# Ubiquinol-Cytochrome C Chaperone and a Nanobody: One Substitution at a Time

Target, ubiquinol-cytochrome C chaperone from Alphaproteobacteria (possibly one domain of it): MFWKRWFKQNTDEQSVHELYAAAVAQARQPGFYRDFAVPDTLDGRFDMIVLHVFLLVNRLSGKGEAAARQAQALFDLLFADMDQSLREMGVGDLSVGKKIKTMAAAFYGRSAAYRDALKSGDEGALRAALSRNIFPEGGADERQIGALAAYVRRVYEGLETQPIETLMTGKADFGAAPSMSEPSVREAAPEEAKETL

Starting binder, a nanobody numbered sequentially along its chain: QVQLQESGGGLVQAGGSLRLSCAASGIDFDYTILAWYRQTPGKQRERIAIIIGPRTTYYVDSVKGRFTISRDDAKNTMYLQMNSLIPEDTAVYYCNLEDFRTGKGEEFWGRGTQVTVSS

Co-folded model of the target and the binder:
Amino acid sequence: MFWKRWFKQNTDEQSVHELYAAAVAQARQPGFYRDFAVPDTLDGRFDMIVLHVFLLVNRLSGKGEAAARQAQALFDLLFADMDQSLREMGVGDLSVGKKIKTMAAAFYGRSAAYRDALKSGDEGALRAALSRNIFPEGGADERQIGALAAYVRRVYEGLETQPIETLMTGKADFGAAPSMSEPSVREAAPEEAKETL
Amino acid sequence: QVQLQESGGGLVQAGGSLRLSCAASGIDFDYTILAWYRQTPGKQRERIAIIIGPRTTYYVDSVKGRFTISRDDAKNTMYLQMNSLIPEDTAVYYCNLEDFRTGKGEEFWGRGTQVTVSS
């Protein structure tokens, strides 16, 4: 028999914090910065947190009101964490609000692009969104962007196989740490490879 | 069709309170940023409060501590609680929604509601 306790009227705050912590922990994996050329800067670290929070929010999408509230609570934690980080860096109160609004607009725009590319299966669109959002100044070659795209698709597909009840308790498995030996990078067969933008 | 409708404006004595509402139709609050603006005669429209999530809110200094922005996604409605009102708060108040569903930030505006604070 299926337990309905995980569909609470209100989102469990501990489970939301655990999901957010898991996303942050995965986003800090060294492979993103050393192997995939993600800039090891405030912006690059934020981009990786955004990417992993997006993957969780996307998995929770369309799974009922409790899941929708949990997804919103993940956004709230992301921006609260960014507010705290900016203040710890000495950003003044007036500037924090402007910066957070700009970051939220970027997050929503990036999330829409990632969602559309993953839903359509358009590898070129996914690579273009990652390149634009994470490498606006360049610094990654096609192989590195491809490895990141393969990582994102693996996590996307892996989360789809995890029971929604498990995510609602605060548990998500992102799988292996990122590496250049991602299967689709190693399988660079012509029929599966698409030209990048 | 997206429509935003403000309500709750009116005349109030200094020191009083008002609660403004902004009801949205034709859109939900997913992938949106919501704000309140006001415009006094002879001045440019000013954003006074913004809400990104229930705990992610920002205010201009002139209203901080007196005004509270909130949203109720289930009712598709944003609010502005205005306490300790002063005559300088007299303005037309507008709700604003930026929709990022397509990634471009399409803006929508309400028609405005008058708030008048008398001494």

Structures and binding outcomes alike are computed here by prediction, not measured in the laboratory.

## The tip of CDR2

**Problem:** Gly53 sits in CDR2 of the binder and has no side chain. What happens when Gly53→Tyr puts a large aromatic ring there?

**Solution:** The variant is expected to be a weaker binder than the starting design, which remains the best design so far. Gly53 only grazes the target's Gln72 and Asp76. Tyr53 makes far more contact, packing against target residues Val57, Ala71 and Tyr108, while its backbone hydrogen-bonds to Gln72 and Tyr108. But the whole pose shifts, and the binder's Tyr31 and Ile50 lose their packing on the target's Tyr108 and Lys101. A likely reason is that the bulky ring fits only if the binder moves, at the expense of contacts elsewhere.

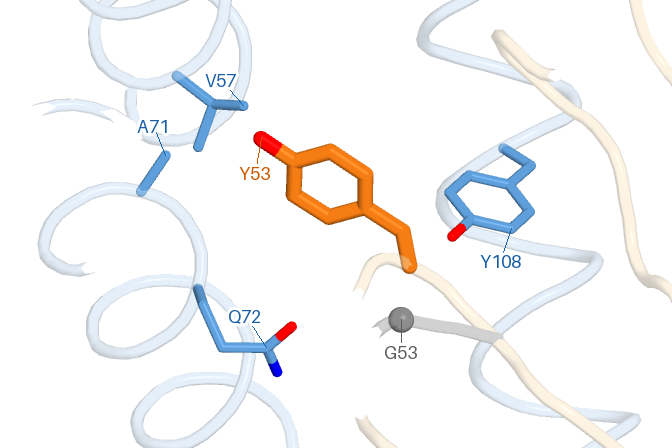
Gly53→Tyr with target residues Val57, Ala71, Gln72 and Tyr108; the old side chain is gray, the new one orange and the target's residues blue. Here and below, any dashes link polar atoms that lie close in one sampled model; the text follows the consensus of the predictions, so the two can differ.

**Problem:** Would a flexible, unbranched side chain suit the same place better? The substitution is Gly53→Met, again on the starting design.

**Solution:** This variant, too, is predicted to bind more weakly, and the starting design is kept. Met53 packs against the target's Gln72 and Phe75, and its backbone hydrogen-bonds to Tyr108. Nearby, Ile52 gains packing on Phe75 and Thr56 a hydrogen bond to Gln72. The pose shifts once more, so size at this position is probably the difficulty, though the contacts alone, which mostly increase, don't explain the result.

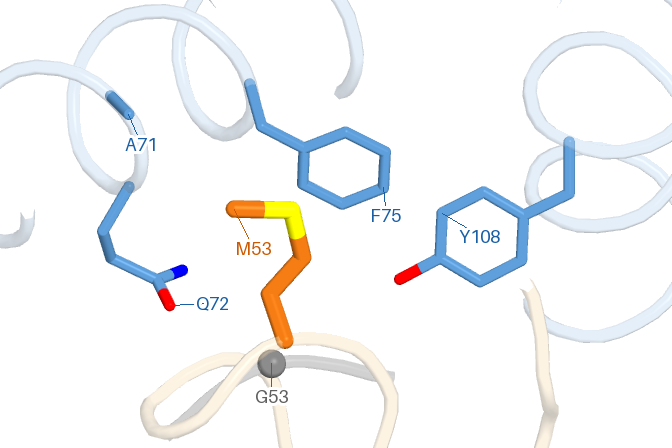
Gly53→Met with target residues Ala71, Gln72, Phe75 and Tyr108.

## The far end of CDR3

**Problem:** Gly103 lies late in the binder's CDR3. What does a long, negatively charged side chain do there, as in Gly103→Glu?

**Solution:** The substitution is expected to enhance affinity, and the variant becomes the best design so far. Gly103 barely reaches the target's Gly109 and Ala112. Glu103 packs on Gly109 and forms a salt bridge with the target's Arg132. The pairing of opposite charges is the probable source of the gain, since glycine has nothing to offer an arginine.

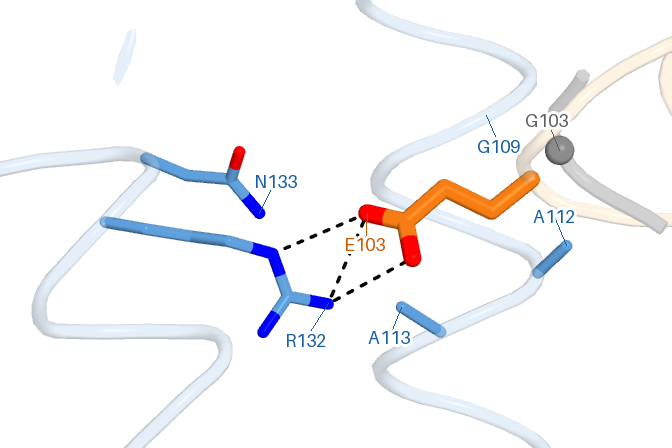
Gly103→Glu with target residues Gly109, Ala112, Ala113, Arg132 and Asn133.

## The arginine of CDR2

**Problem:** Arg55 is a long, positively charged residue in the binder's CDR2. Can a greasy, branched side chain take its place, as in Arg55→Ile?

**Solution:** The model makes this variant much less likely to bind, so the design with Glu103 stays in place. In that design's pose Arg55 has no steady contact with the target, although in the starting pose it forms a salt bridge with the target's Glu13. Ile55 does gain packing on the target's Trp6. Meanwhile the binder's Tyr58 loses its hydrogen bond to Asp83, and Arg101 loses a backbone hydrogen bond to Arg115. Those losses may contribute, but the contacts at position 55 itself don't account for so large a drop.

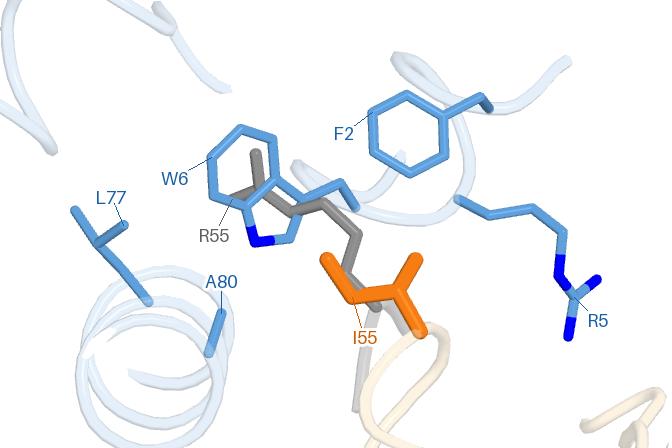
Arg55→Ile with target residues Phe2, Arg5, Trp6, Leu77 and Ala80.

## The aromatic residue of CDR3

**Problem:** Phe100 is an aromatic residue in the binder's CDR3. What changes when Phe100→Tyr keeps the ring and adds a hydroxyl group?

**Solution:** The variant is predicted to bind more tightly and is carried forward as the best design so far. The contacts are the same before and after: both rings pack on the target's Ala105 and Tyr108. They therefore don't explain the improvement. The added polarity may be welcome here, but no new hydrogen bond appears to support that.

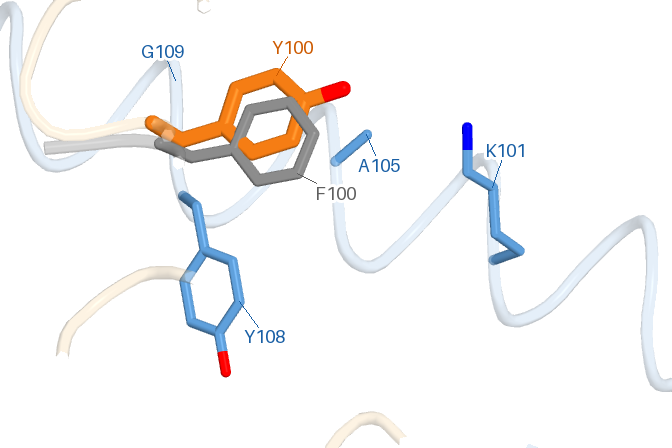
Phe100→Tyr with target residues Lys101, Ala105, Tyr108 and Gly109.

**Problem:** How much depends on the ring itself? Tyr100→Thr keeps a hydroxyl group but replaces the ring with a small side chain.

**Solution:** This substitution is expected to reduce affinity severely, and Tyr100 is retained. Tyr100 packs on the target's Ala105 and Tyr108. For Thr100 the model settles on no trustworthy arrangement, so its contacts cannot be read. Threonine is probably too small to replace the aromatic surface.

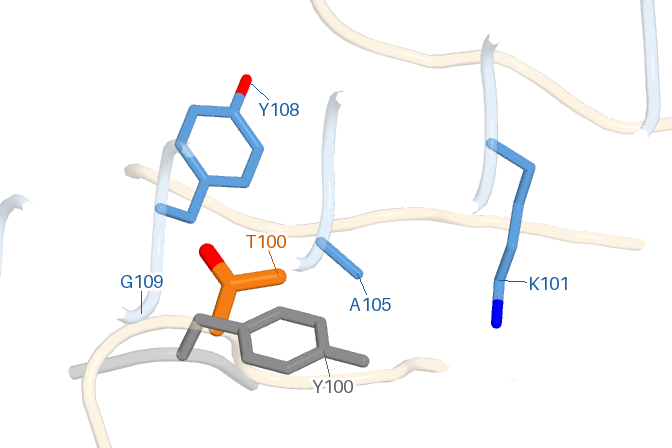
Tyr100→Thr, laid onto the earlier design's pose, with target residues Lys101, Ala105, Tyr108 and Gly109.

## CDR1

**Problem:** Asp30 is a charged residue in the binder's CDR1. What if Asp30→Met replaces it with a long, flexible and largely nonpolar side chain?

**Solution:** The substitution is predicted to stabilize the complex, and this variant becomes the best design so far. Asp30 has no steady contact with the target. Met30 packs on the target's Ala71, Gln72 and Phe75. The gain plausibly comes from nonpolar surface meeting Ala71 and Phe75, where a carboxylate has little to pair with.

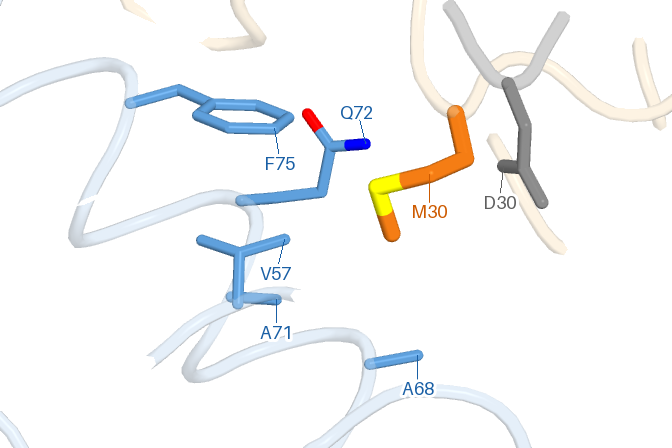
Asp30→Met with target residues Val57, Ala68, Ala71, Gln72 and Phe75.

## CDR2 from Arg55 to Tyr58

**Problem:** With Met30 in place, does the binder still need its arginine in CDR2? Arg55→Val offers a short, nonpolar alternative.

**Solution:** The variant is expected to be a weaker binder, and Arg55 stays. In the current pose Arg55 is busy: it packs on the target's Trp6 and Asp76, hydrogen-bonds to Gln9, forms a salt bridge with Glu13 and makes a backbone hydrogen bond to Asp76. Val55 keeps only packing on Asp76, and the neighboring Thr56 loses its packing on Phe79. Valine has neither the charge nor the length to replace arginine, which probably explains the loss.

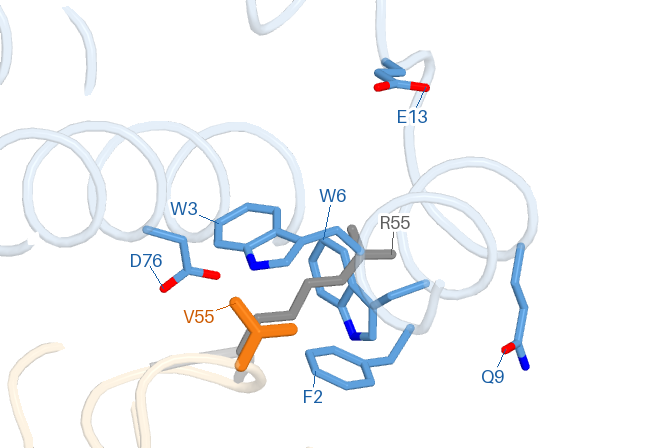
Arg55→Val with target residues Phe2, Trp3, Trp6, Gln9, Glu13 and Asp76.

**Problem:** Tyr58 is an aromatic residue at the end of the binder's CDR2. Can a nonpolar side chain without a ring do its work, as in Tyr58→Leu?

**Solution:** By the model, this variant is far less likely to bind, and Tyr58 is kept. Tyr58 hydrogen-bonds to the target's Asp83 and packs on Val96, Gly97 and Ile100. Leu58 retains only the packing on Gly97. Arg55 and Thr56 also lose hydrogen bonds to Asp76, while Ile52 gains packing on Ala104 and Tyr108. Leucine is nonpolar but lacks both ring and hydroxyl, a likely cause of the collapse in contacts.

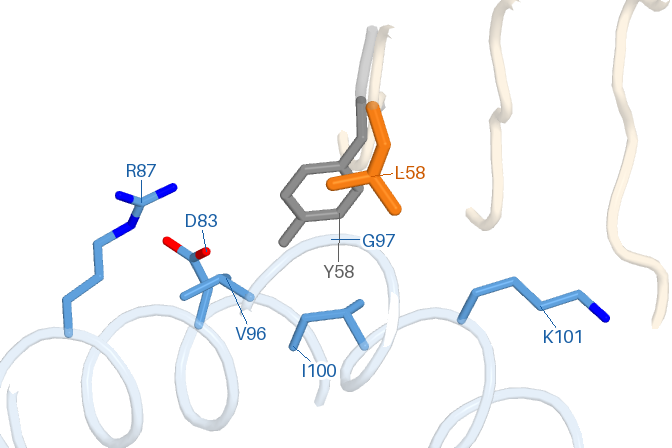
Tyr58→Leu with target residues Asp83, Arg87, Val96, Gly97, Ile100 and Lys101.

## The middle of CDR3

**Problem:** Arg101 is a positively charged residue in the binder's CDR3. Does its side chain matter, or would the smaller, uncharged one in Arg101→Thr serve equally well?

**Solution:** Predicted affinity is about the same, so the best design so far is unchanged. Arg101 meets the target through its backbone, which hydrogen-bonds to Arg115, and Thr101 makes the same bond. Because the side chain is not part of that contact, exchanging it probably costs little.

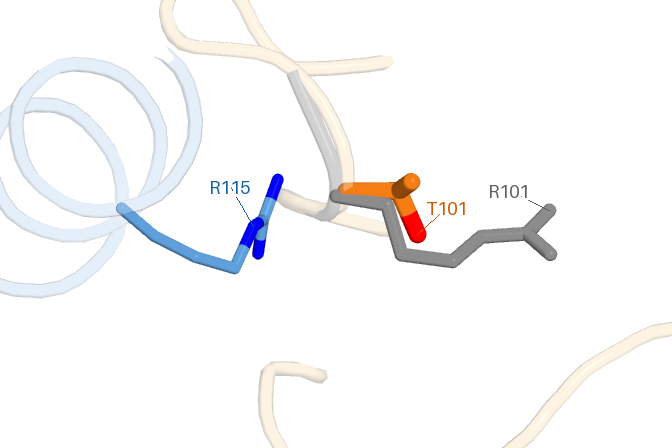
Arg101→Thr with target residue Arg115.

**Problem:** What if the same position receives a large aromatic ring instead, through Arg101→Phe?

**Solution:** Again the model expects no real change in binding, and Arg101 remains. The backbone hydrogen bond to the target's Arg115 survives, and Phe101 adds packing on that same residue. Elsewhere, Met30 loses its packing on Gln72. The small gain and the small loss may roughly cancel.

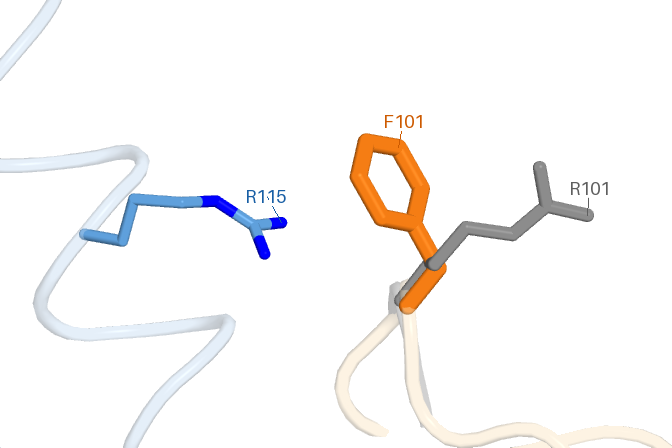
Arg101→Phe with target residue Arg115.

## CDR1 revisited

**Problem:** Is methionine special at position 30 of CDR1, or will another nonpolar side chain of similar size do? The substitution is Met30→Leu.

**Solution:** The two are predicted to bind about equally well, and Met30 is kept. Met30 packs on the target's Ala71, Gln72 and Phe75; Leu30 packs on Val57, Gln72 and Phe75. Tyr31 gains packing on Ser111, while Arg55 loses its salt bridge with Glu13. The similar size and nonpolar character of the two side chains probably make them interchangeable here.

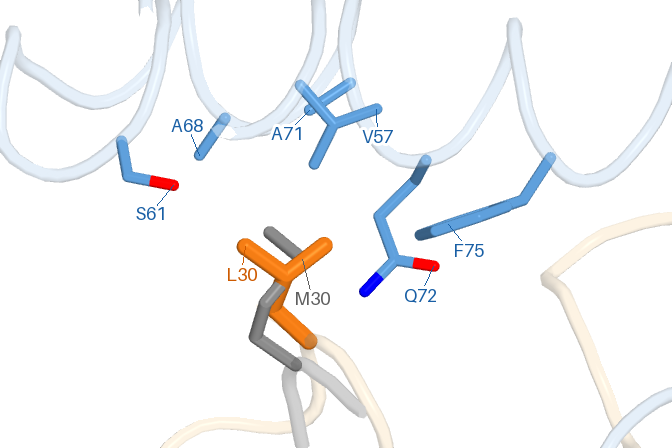
Met30→Leu with target residues Val57, Ser61, Ala68, Ala71, Gln72 and Phe75.

**Problem:** Phe29 is next door in CDR1. What does Phe29→Pro do, trading a large ring for a small, rigid residue?

**Solution:** Expected affinity is essentially unaltered, and Phe29 stays. Both Phe29 and Pro29 do no more than brush the target's Gln72. Around them, Ile52 swaps a backbone hydrogen bond to Tyr108 for packing on Tyr108 and Ala104, and the framework's Arg71 loses a hydrogen bond to Gln72. A residue with so little contact probably has little direct influence.

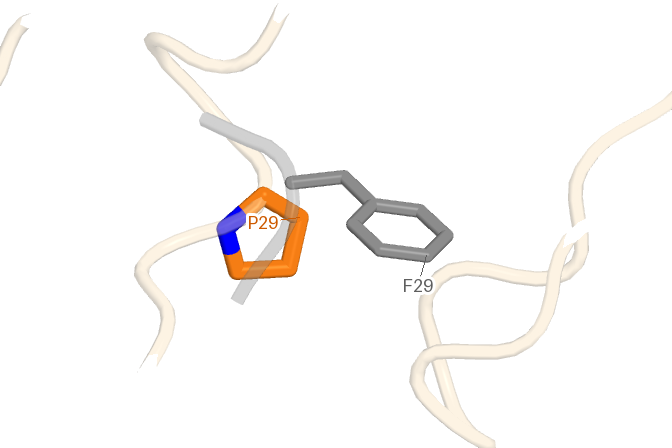
Phe29→Pro, with no target residue close enough to be drawn.

## The end of CDR2, and Arg55 once more

**Problem:** Would a smaller, branched side chain fit at position 58? The substitution is Tyr58→Val.

**Solution:** This variant is predicted to bind much more weakly, so Tyr58 is retained. Val58 keeps packing on the target's Gly97 but loses Val96, Ile100 and the hydrogen bond to Asp83. Arg55 and Thr56 lose hydrogen bonds to Asp76 as well. New packing by Tyr31, Ile52 and Pro54 does not compensate. Valine is probably too small to cover the surface that tyrosine covers.

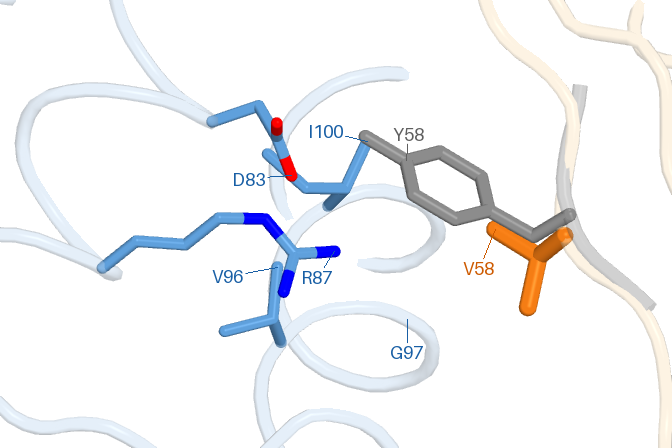
Tyr58→Val with target residues Asp83, Arg87, Val96, Gly97 and Ile100.

**Problem:** What does a small, negatively charged side chain do in that position, as in Tyr58→Asp?

**Solution:** The substitution is predicted to destabilize the complex strongly, and the best design so far is unchanged. Asp58 touches only the target's Gly97. The hydrogen bond to Asp83 is gone, as is the packing on Val96 and Ile100, and Ile52 loses its contacts with Lys101. Besides losing the ring, the variant brings a negative charge toward the negatively charged Asp83, which is likely to be unfavorable.

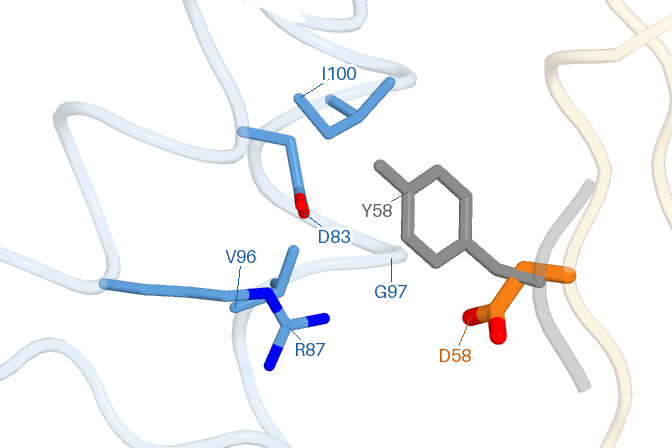
Tyr58→Asp with target residues Asp83, Arg87, Val96, Gly97 and Ile100.

**Problem:** Back at position 55, what remains if the side chain is removed altogether, by Arg55→Gly?

**Solution:** The variant is less likely to bind, by the model, and Arg55 is kept. Gly55 has no steady contact with the target, so the salt bridge with Glu13, the hydrogen bonds to Gln9 and Asp76 and the packing on Trp6 and Asp76 all disappear. Met30 and Thr56 also lose contacts, with Gln72 and Asp76 respectively. The missing charge and reach are the probable reason.

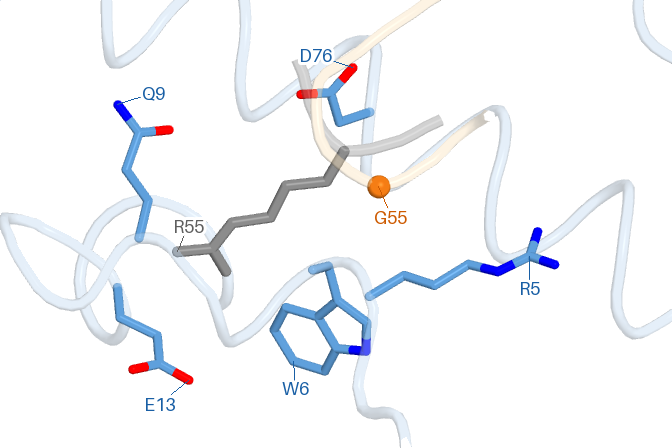
Arg55→Gly with target residues Arg5, Trp6, Gln9, Glu13 and Asp76.

**Problem:** Could a long, positive side chain at position 58 make up for the missing ring by pairing with Asp83? The substitution is Tyr58→Arg.

**Solution:** It is expected to reduce affinity greatly, and Tyr58 stays. Arg58 does form a salt bridge with the target's Asp83, but it also lies close to the like-charged Arg87. It packs on Gly97 and loses Val96 and Ile100, while Met30 loses its packing on Gln72 and Phe75. One salt bridge probably cannot replace the ring's packing.

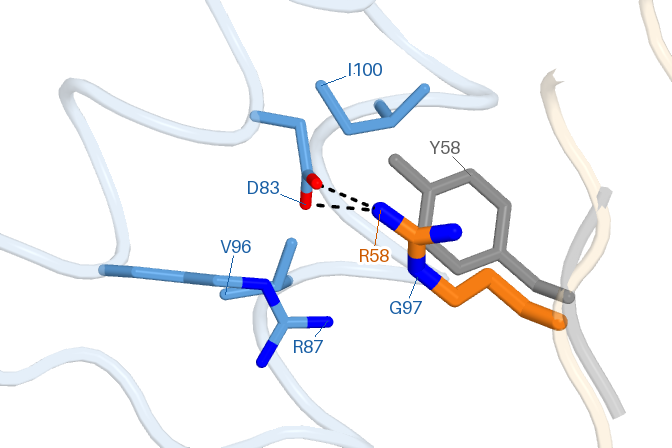
Tyr58→Arg with target residues Asp83, Arg87, Val96, Gly97 and Ile100.

## The complete interface

The overall best design carries Asp30→Met, Phe100→Tyr and Gly103→Glu, and is predicted to bind far more tightly than the starting design.

Final binder: QVQLQESGGGLVQAGGSLRLSCAASGIDFMYTILAWYRQTPGKQRERIAIIIGPRTTYYVDSVKGRFTISRDDAKNTMYLQMNSLIPEDTAVYYCNLEDYRTEKGEEFWGRGTQVTVSS

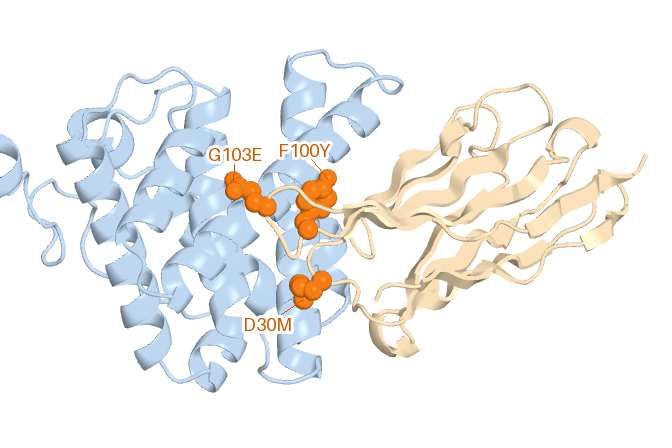
The whole final complex, with the target pale blue, the binder pale orange and the side chains that differ from the start shown as orange spheres.

## What this target wants from a binder

The predictions favor an aromatic anchor at each end of the interface. At position 58, tyrosine serves the patch formed by Val96, Gly97, Ile100 and Asp83; leucine, valine, aspartate and arginine all fall far short, so neither nonpolar character nor charge alone is enough. At position 100, a ring belongs against Ala105 and Tyr108. Tyrosine is preferred to phenylalanine there, for reasons the contacts leave open, and threonine is to be avoided.

Position 55 calls for arginine, whose length and charge suit Glu13, Gln9 and Trp6; isoleucine, valine and glycine are all predicted to be worse. Position 103 favors glutamate, opposite Arg132, though no other replacement for glycine is tried. Position 30 favors a medium-sized nonpolar side chain beside Gln72 and Phe75, with methionine and leucine about equal and aspartate weaker.

Position 53 is best left as glycine, since tyrosine and methionine both shift the pose and lower the prediction despite their new contacts. Positions 29 and 101 tolerate the changes tried, which leaves some freedom there for other design needs. The broader lesson is to judge a substitution by what the whole interface keeps, not just by the contacts the new side chain gains.